# Fitting a minibinder to a Bradyrhizobium methyltransferase

The surface we are covering lies along a helix near the N-terminus of a Bradyrhizobium methyltransferase, and on the loops beside it. Our binder is a 63-residue miniprotein with three helices. Every structure here is a computed model, and every binding outcome a prediction drawn from such models.

Here is the target: MSSDDQIGATRFVLKANELVRQSHEVVVAGLQFTVLPDVPSPQFFAATEFLSNAIPYRVENAFLEIGPGMGAISVIAALRGARKVVAIDINSDAVANTHINATRHGVSDIVRCLEGDVFDPLLCGEKFDTIFWNIPFVYVEDDYQYRSVLEKAAFDPGYRLTERFLRQVTNWLAPDGRVFVGFGEFGDAEKLRLLAQTNKLSVSEYASVKAMQGEFTLLQLTPQ

And here is the starting binder: MKKSRFGEDNEEVEEELAQLFIRIRREGDISEEVTSKFVRIMREFFSEDFFNAVVKHYLLPPL

Co-folded model of the target and the binder:
């Protein structure tokens, strides 16, 4: 299967998500969540259930999520005992959606979702015990033009967002903190490995699930 | 008919296909009417590799 076919299939499913113009309900890890229009939905993108269950949540940790979408993982981290959760999304609808779900589950005093690009909204000196991003792992060329805000959740032109995350993440990492990324079969694992190595990070598999249609993976990034 | 890549030059067909996908994936409509129309449009307008990518990676449920 060519990369053009993978990009096309991803665009198709993003278009289907875009056409859903009313909010809806989903279940993730046995909990109900609201999904707003223009936010990626677990009805179309199956990895959220796996990732929500695979992440090693810790009580009393500071948890950072980049790209929470509708916020399931951030909310779950809070319910599992995180002392604070910061989430950052470039999509303002995702920010609003995460707040809705944090309120719904009684964790709005723990979960703080900010609009911004990767780490940009963080305050100077903030450190986190766990940092997680289900990265936009589908590679597209540097000059790719996003067709919608939803595409920012799946496509990374030149892997420039991934590179910036890898380059900056340890600045925000508490002592003995851990970094995880979500990754899927349409991702370019070799490009990821080379970018991580350039930024002094080792990549290892923390957990994976095999479906009939492919594999989803939770990868751990470790300072070399 | 010439096969096209999704997003190039058949916006009305692409939207109809996406609406059928929503009926199947989100609403659970696996009726012969909906599924046969989805397959027919896929095979008529798009490549077999695109069709397989969509079906295998986005229509089949996760474990």
């Amino acid at each position: 299967m060519s990369s053009d076919d993978q990009i096309g299939a991803t665009r198709f499913v993003l278009k289907a998500n875009e056409l859903v113009r009313q909010s809806h309900e989903v279940v993730v890890a046995g909990l109900q969540f609201t999904v707003l229009p223009d936010v990626p939905s677990p009805q179309f993108f199956a990895a959220t259930e796996f990732l929500s269950n695979a992440i090693p949540y810790r009580v009393e940790n500071a948890f950072l999520e980049i790209g929470p979408g509708m916020g399931a993982i951030s909310v779950i981290a809070a319910l599992r005992g995180a002392r604070k959760v910061v989430a950052i999304d470039i999509n303002s609808d995702a920010v609003a959606n995460t707040h809705i779900n944090a309120t719904r589950h009684g964790v709005s005093d723990i979960v703080r979702c900010l609009e911004g690009d990767v780490f940009d909204p963080l305050l100077c000196g903030e450190k986190f015990d766990t940092i997680f991003w289900n990265i936009p792992f589908v590679y597209v060329e540097d000059d790719y033009q996003y067709r919608s805000v939803l595409e920012k959740a799946a496509f990374d032109p030149g892997y420039r967002l991934t590179e910036r995350f890898l380059r900056q993440v340890t600045n925000w990492l508490a002592p003995d903190g851990r970094v995880f990324v979500g990754f899927g079969e349409f991702g370019d694992a070799e490009k990821l490995r080379l970018l991580a190595q350039t930024n002094k990070l080792s990549v290892s598999e923390y957990a994976s699930v095999k479906a009939m249609q492919g594999e989803f993976t939770l990868l751990q990034l470790t300072p070399q | 008919m010439k096969k096209s890549r999704f997003g190039e030059d058949n916006e009305e067909v692409e939207e109809e296909l996406a609406q059928l996908f929503i009926r199947i994936r989100r609403e659970g409509d696996i009726s012969e009417e909906v599924t046969s129309k989805f397959v027919r449009i896929m095979r008529e307008f798009f490549s077999e590799d695109f069709f397989n990518a969509v079906v295998k990676h986005y229509l089949l449920p996760p474990l």

At each step we make substitutions in the current lead, the best binder so far, and compare the two.

## Phe6Trp

We check Phe6Trp in silico, and it looks like a wash. Phe6, in the binder's opening loop, rests against target Arg11, Phe12 and Lys15. Tryptophan keeps those contacts and reaches target Gly8, so there seems to be room for a larger ring but little reward.

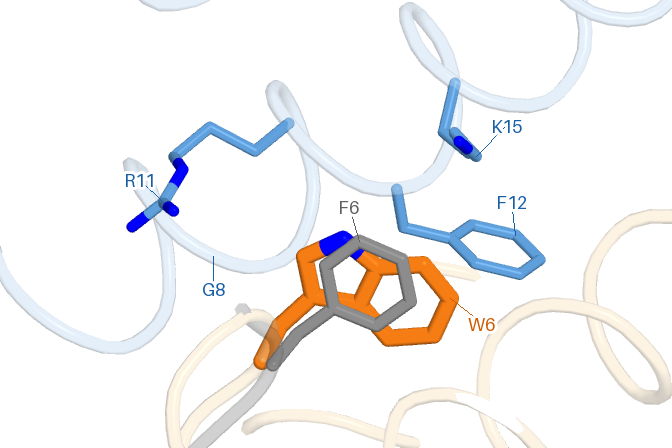
Phe6Trp beside target Gly8, Arg11, Phe12 and Lys15, with the old side chain gray, the new one orange and target residues blue. Throughout, dashed lines are the polar contacts of just the one model drawn; some don't hold up in repeat predictions, and the text doesn't count them.

## Leu63Val

Consider Leu63Val: predicted affinity is neither raised nor lowered. The binder's last residue trades its contact with target Ala211 for a glancing touch on Met212. Chain ends are often mobile, which may explain the indifference.

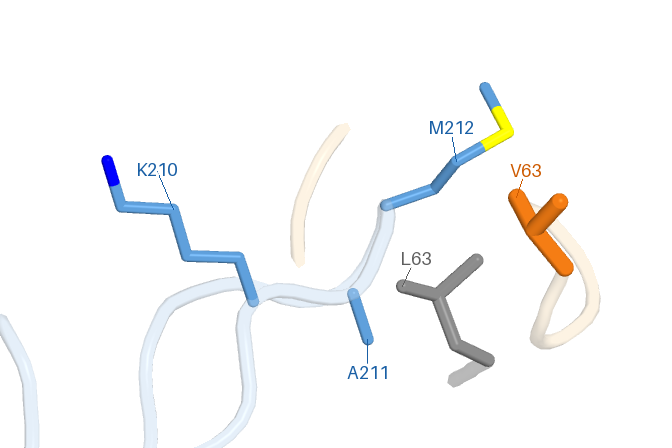
Leu63Val near target Lys210, Ala211 and Met212.

## Phe6Tyr + Phe21Tyr

Here's what Phe6Tyr + Phe21Tyr does: it leaves predicted affinity about the same. Tyr6 adds contact with target Gly8 and a backbone hydrogen bond to Arg11. In the binder's first helix, Tyr21 keeps target Phe12, Ala16 and Phe44 but loses Val13. Both rings remain, apparently preserving the essential packing.

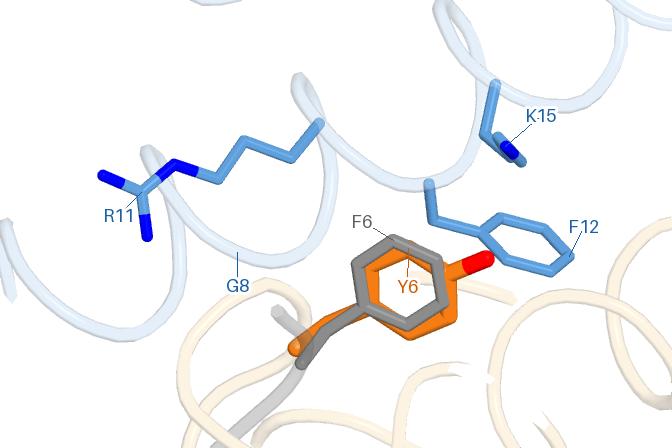
Phe6Tyr with target Gly8, Arg11, Phe12 and Lys15.

## Asp49His + His57Lys

Given Asp49His + His57Lys, we expect weaker binding than the current lead's. Both sit in the binder's third helix. Asp49 lies near the like charge of target Asp5, while His57 contacts target Phe186 and Gln213 and hydrogen-bonds to the latter's backbone. The variant cannot be placed reliably, so its contacts offer no explanation.

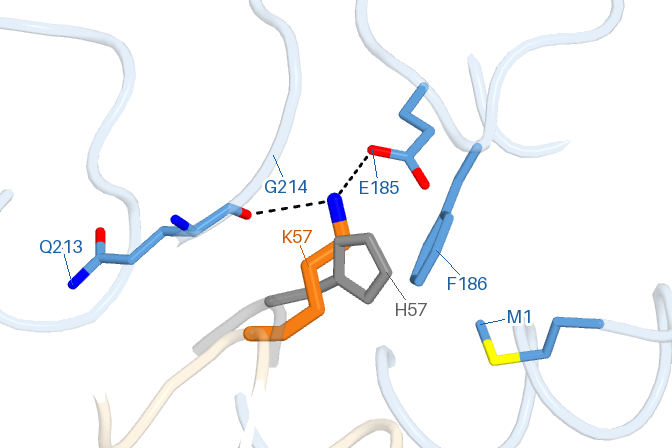
His57Lys near target Glu185, Phe186 and Gln213.

## Phe21Ile + Asp49Arg

In silico, Phe21Ile + Asp49Arg looks like a large downgrade, with no dependable binding mode. Isoleucine may be too short to fill Phe21's place among target Phe12, Val13, Ala16 and Phe44, but we cannot separate that from the charge reversal at binder position 49.

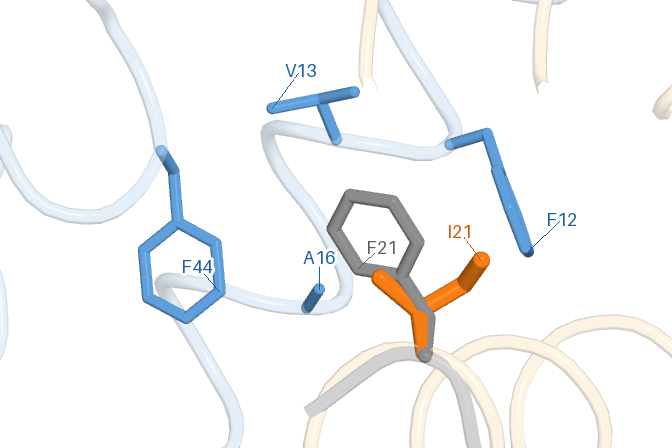
Phe21Ile among target Phe12, Val13, Ala16 and Phe44.

## Leu17Ile + Leu63Val

Take Leu17Ile + Leu63Val: modelled affinity holds level. Ile17, in the first helix, meets target Phe12 just as leucine does, and Val63 again only brushes target Met212. Either branched hydrocarbon seems to serve at position 17.

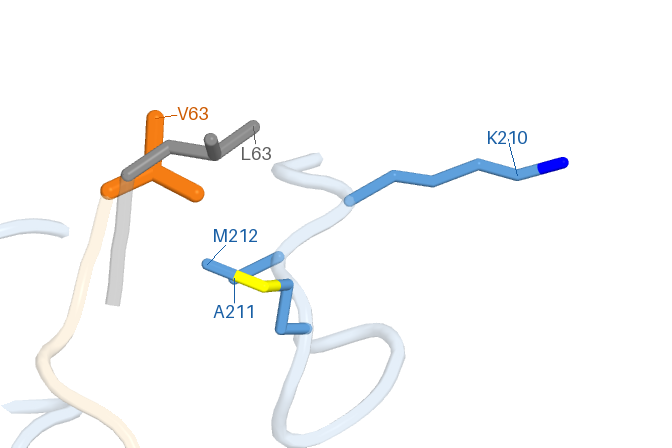
Leu63Val beside target Lys210, Ala211 and Met212.

## Arg25Lys

What does Arg25Lys do? It raises predicted affinity, and this variant becomes the current lead. Arg25, in the first helix, hydrogen-bonds to the backbone of target Gln43 and leans on Phe44. Lysine keeps the charge with a smaller tip and only grazes target Gln43, so the contacts don't explain the gain.

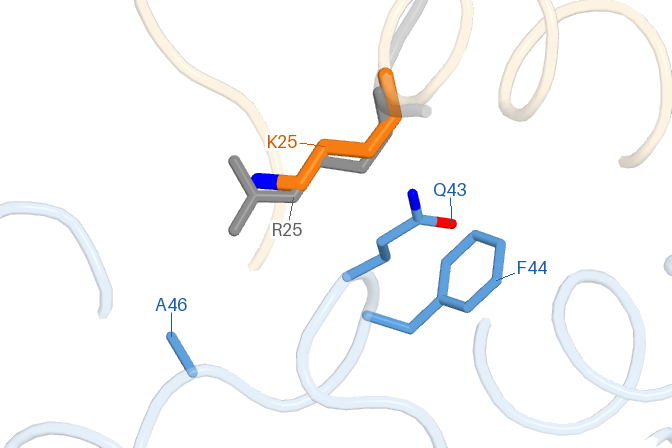
Arg25Lys near target Gln43, Phe44 and Ala46.

## Phe6Met + Ala18Lys

With Phe6Met + Ala18Lys, we expect binding to fall far short of the current lead, and no trustworthy pose emerges. The binder loses a ring beside target Phe12 and gains a charge where Ala18, in its first helix, faces target Ala16. Burying a charge is costly, though either substitution could be responsible.

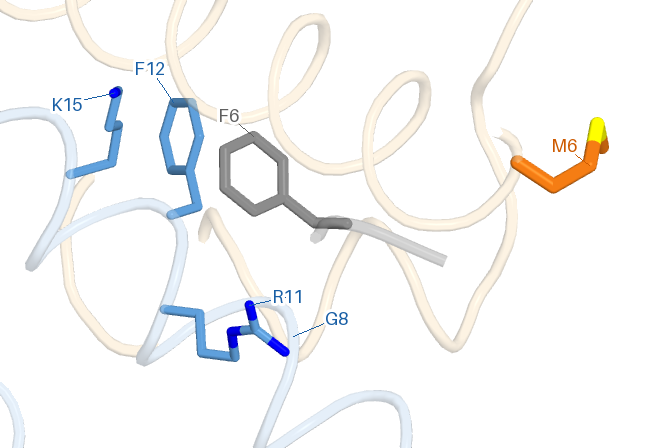
Phe6Met with target Gly8, Arg11, Phe12 and Lys15, the variant laid onto the earlier design's pose.

## Tyr58Phe

Checked in silico, Tyr58Phe comes out even. This third-helix ring still lies against target Ala9, Val13 and Phe45, and now touches Phe186. The hydroxyl appears dispensable here.

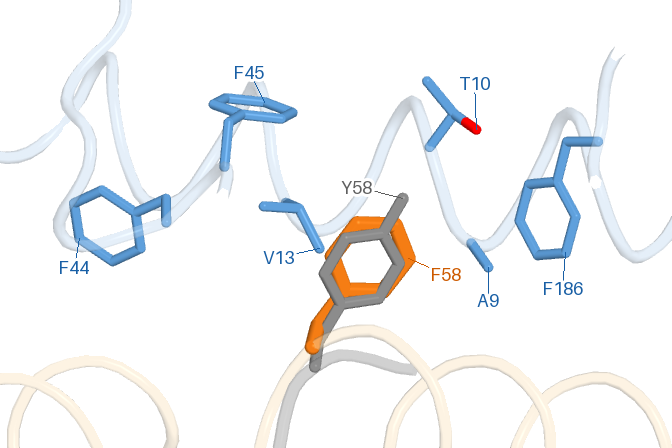
Tyr58Phe among target Ala9, Thr10, Val13, Phe45 and Phe186.

## Phe6Ala + Leu17Gln

Now consider Phe6Ala + Leu17Gln: predicted affinity drops. Ala6 has no lasting hold on the target, and neighboring binder Arg5 loses its salt bridge to target Asp4. Gln17 still touches target Phe12, but brings a polar amide to a greasy ring. A loosened opening loop is a plausible cause, although glutamine may contribute.

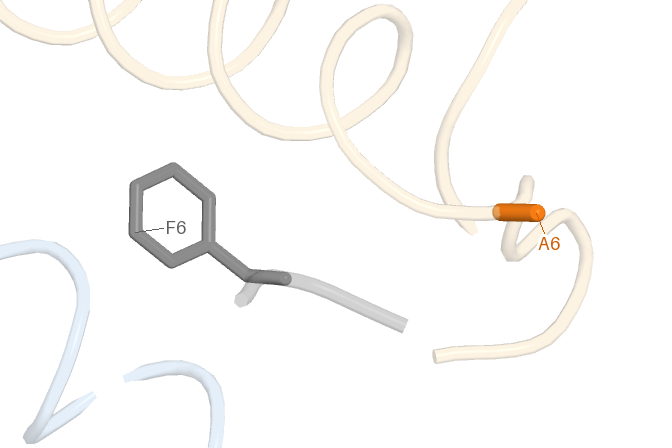
Phe6Ala, with the old binder laid onto the new pose and no target residue close enough to draw.

## Ile22Gln + Tyr58Ala

Here's the effect of Ile22Gln + Tyr58Ala: predicted affinity falls sharply, and the pose becomes uncertain. In the current lead, first-helix Ile22 nestles against target Ala16, Leu19 and Phe44, while Tyr58 covers target Ala9, Val13 and Phe45. Making one polar and truncating the other probably strips away hydrophobic packing, in shares we cannot tell.

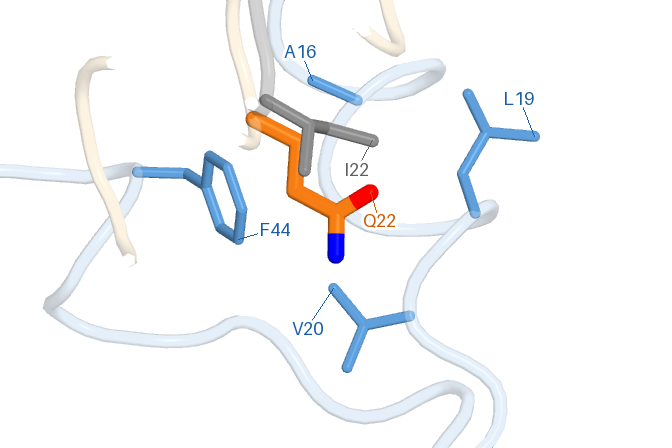
Ile22Gln near target Ala16, Leu19, Val20 and Phe44.

## Arg26Phe

Given Arg26Phe, the variant is expected to match the current lead. Arg26, in the first helix, touches target Val20, Gln43 and Phe44, and hydrogen-bonds to Gln43. Phenylalanine gives up that bond and the Val20 contact, suggesting that the binder needs no charge here.

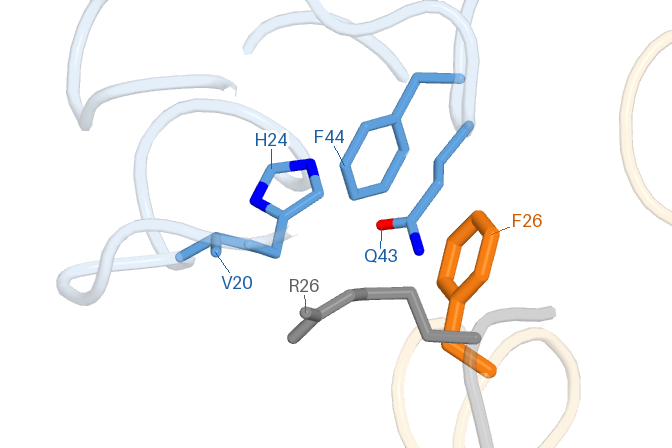
Arg26Phe beside target Val20, His24, Gln43 and Phe44.

## Ala18Leu

Run in silico, Ala18Leu looks like an upgrade, and we carry it forward. Alanine reaches only target Ala16, whereas leucine spreads across Phe12, Lys15, Ala16 and Leu19. It seems to fill spare hydrophobic space, without the charge that lysine brings to this position. Farther off, binder Tyr58 gains a hydrogen bond to target Thr10.

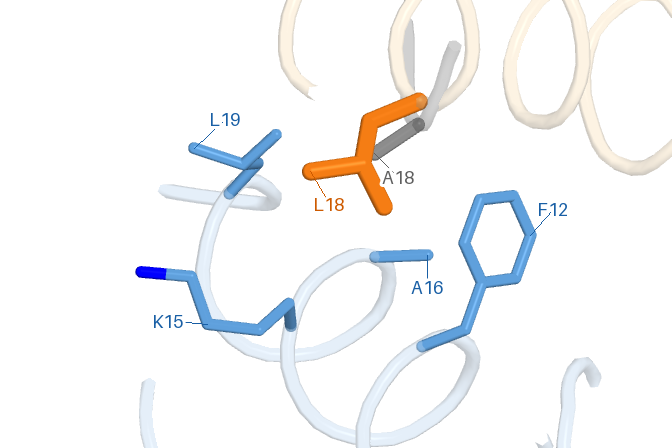
Ala18Leu against target Phe12, Lys15, Ala16 and Leu19.

## Arg26Met + Lys56Arg

Consider Arg26Met + Lys56Arg: computed affinity rises, and both join the current lead. Met26 forgoes the hydrogen bond to target Gln43 but keeps arginine's other contacts and adds His24, perhaps because it bends where phenylalanine cannot. In the third helix, position 56 goes from skimming target Gln213 to a backbone-to-backbone hydrogen bond with it. The credit belongs to the pair.

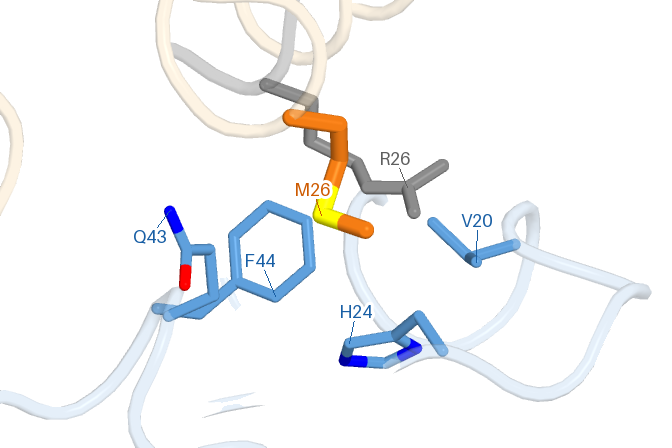
Arg26Met with target Val20, His24, Gln43 and Phe44.

## Asp49Lys

Here's what Asp49Lys does: it keeps predicted affinity roughly unchanged. Lysine removes the like-charge pairing with target Asp5 and still touches it, but forms no salt bridge. Binder positions 49 and 53 also lose target Met1, so the effects may cancel.

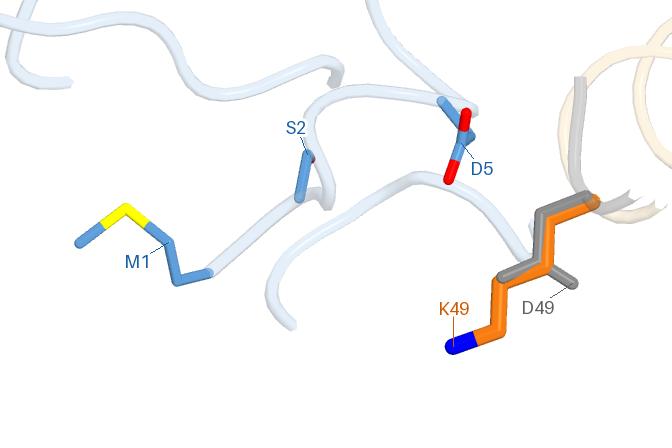
Asp49Lys near target Met1, Ser2 and Asp5.

## Phe51Val + Pro61Ile

With Phe51Val + Pro61Ile, the variant is expected to surpass the current lead, and it takes over. Position 51, in the third helix, has no persistent target contact before or after. In the tail, position 61 shifts its light touch from target Gln213 to Met212, and binder Pro62 settles against Met212. Replacing a rigid proline may let the tail adjust, but these contacts explain little, and neither substitution is tested alone.

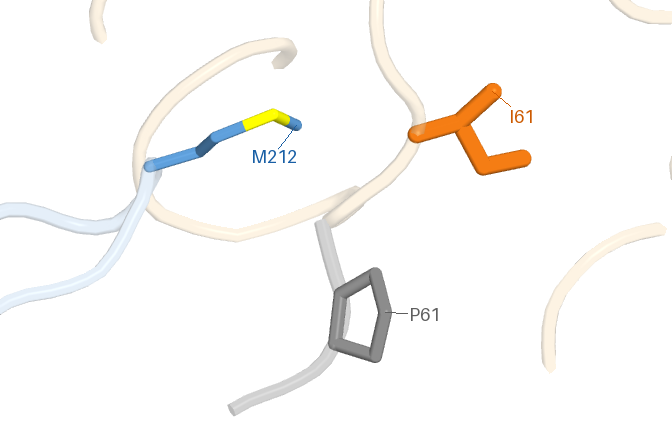
Pro61Ile near target Met212, with the old binder laid onto the new pose.

## Asp49Lys + His57Lys

We check Asp49Lys + His57Lys in silico, and it looks like a downgrade. Lys49 again loses target Met1. Lys57 keeps target Phe186 and the hydrogen bond to Gln213's backbone, but no longer packs against Gln213. Binder Tyr58 also loses its bond to target Thr10. Histidine's flat ring may fit better than a flexible, charged chain.

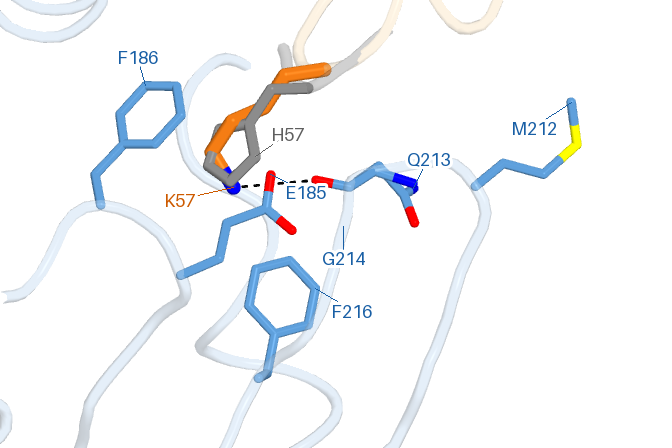
His57Lys near target Glu185, Phe186, Met212 and Gln213.

## Asp49Lys

Take Asp49Lys alone, now on the lead carrying Val51 and Ile61: predicted affinity stays about level. Once more, lysine touches target Asp5 and lets go of Met1. That points to His57Lys as the likely cost in the previous step, at least alongside Lys49.

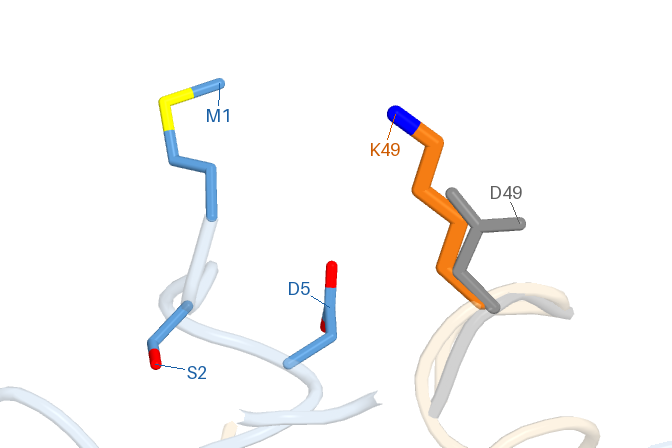
Asp49Lys beside target Met1, Ser2 and Asp5.

## What this target wants

The best design carries Ala18Leu + Arg25Lys + Arg26Met + Phe51Val + Lys56Arg + Pro61Ile. It is predicted to bind far better than the start, with a confidently modelled interface.

Its sequence is: MKKSRFGEDNEEVEEELLQLFIRIKMEGDISEEVTSKFVRIMREFFSEDFVNAVVRHYLLIPL

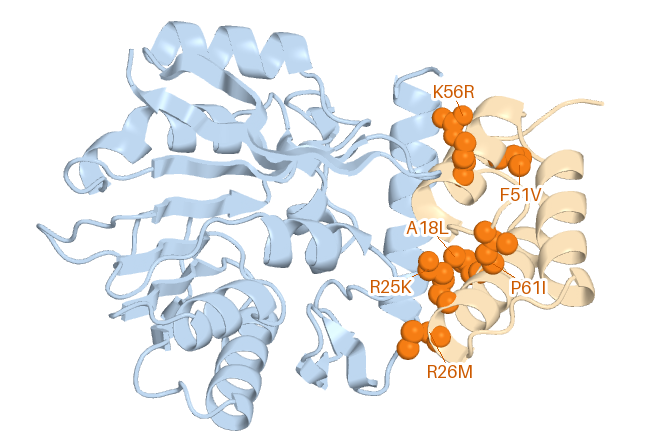
The final complex, with the target pale blue, the binder pale orange and side chains that differ from the start as orange spheres.

The predictions favor hydrophobic cover over target Ala9, Phe12, Val13, Ala16, Leu19 and Phe44. On the binder, that means leucine at 18, a branched hydrocarbon at 17, isoleucine at 22, and aromatic rings at 6, 21 and 58. Binder Phe50 and Val54 complete the patch, though neither is varied here.

Around the rim, they favor Lys25 and Met26 by target Gln43, and His57 against target Phe186 and Gln213. Met26 earns its place only together with Arg56, as Val51 does with Ile61. Larger rings at binder position 6, lysine at 49 and valine at 63 bring no predicted gain.

The models argue against removing those aromatic rings, putting polar or charged groups at 17, 18 or 22, and replacing His57 with lysine. Each warning comes from paired substitutions, so hold it more loosely than the clearest single lesson: the predictions reward filling the space at position 18 with leucine.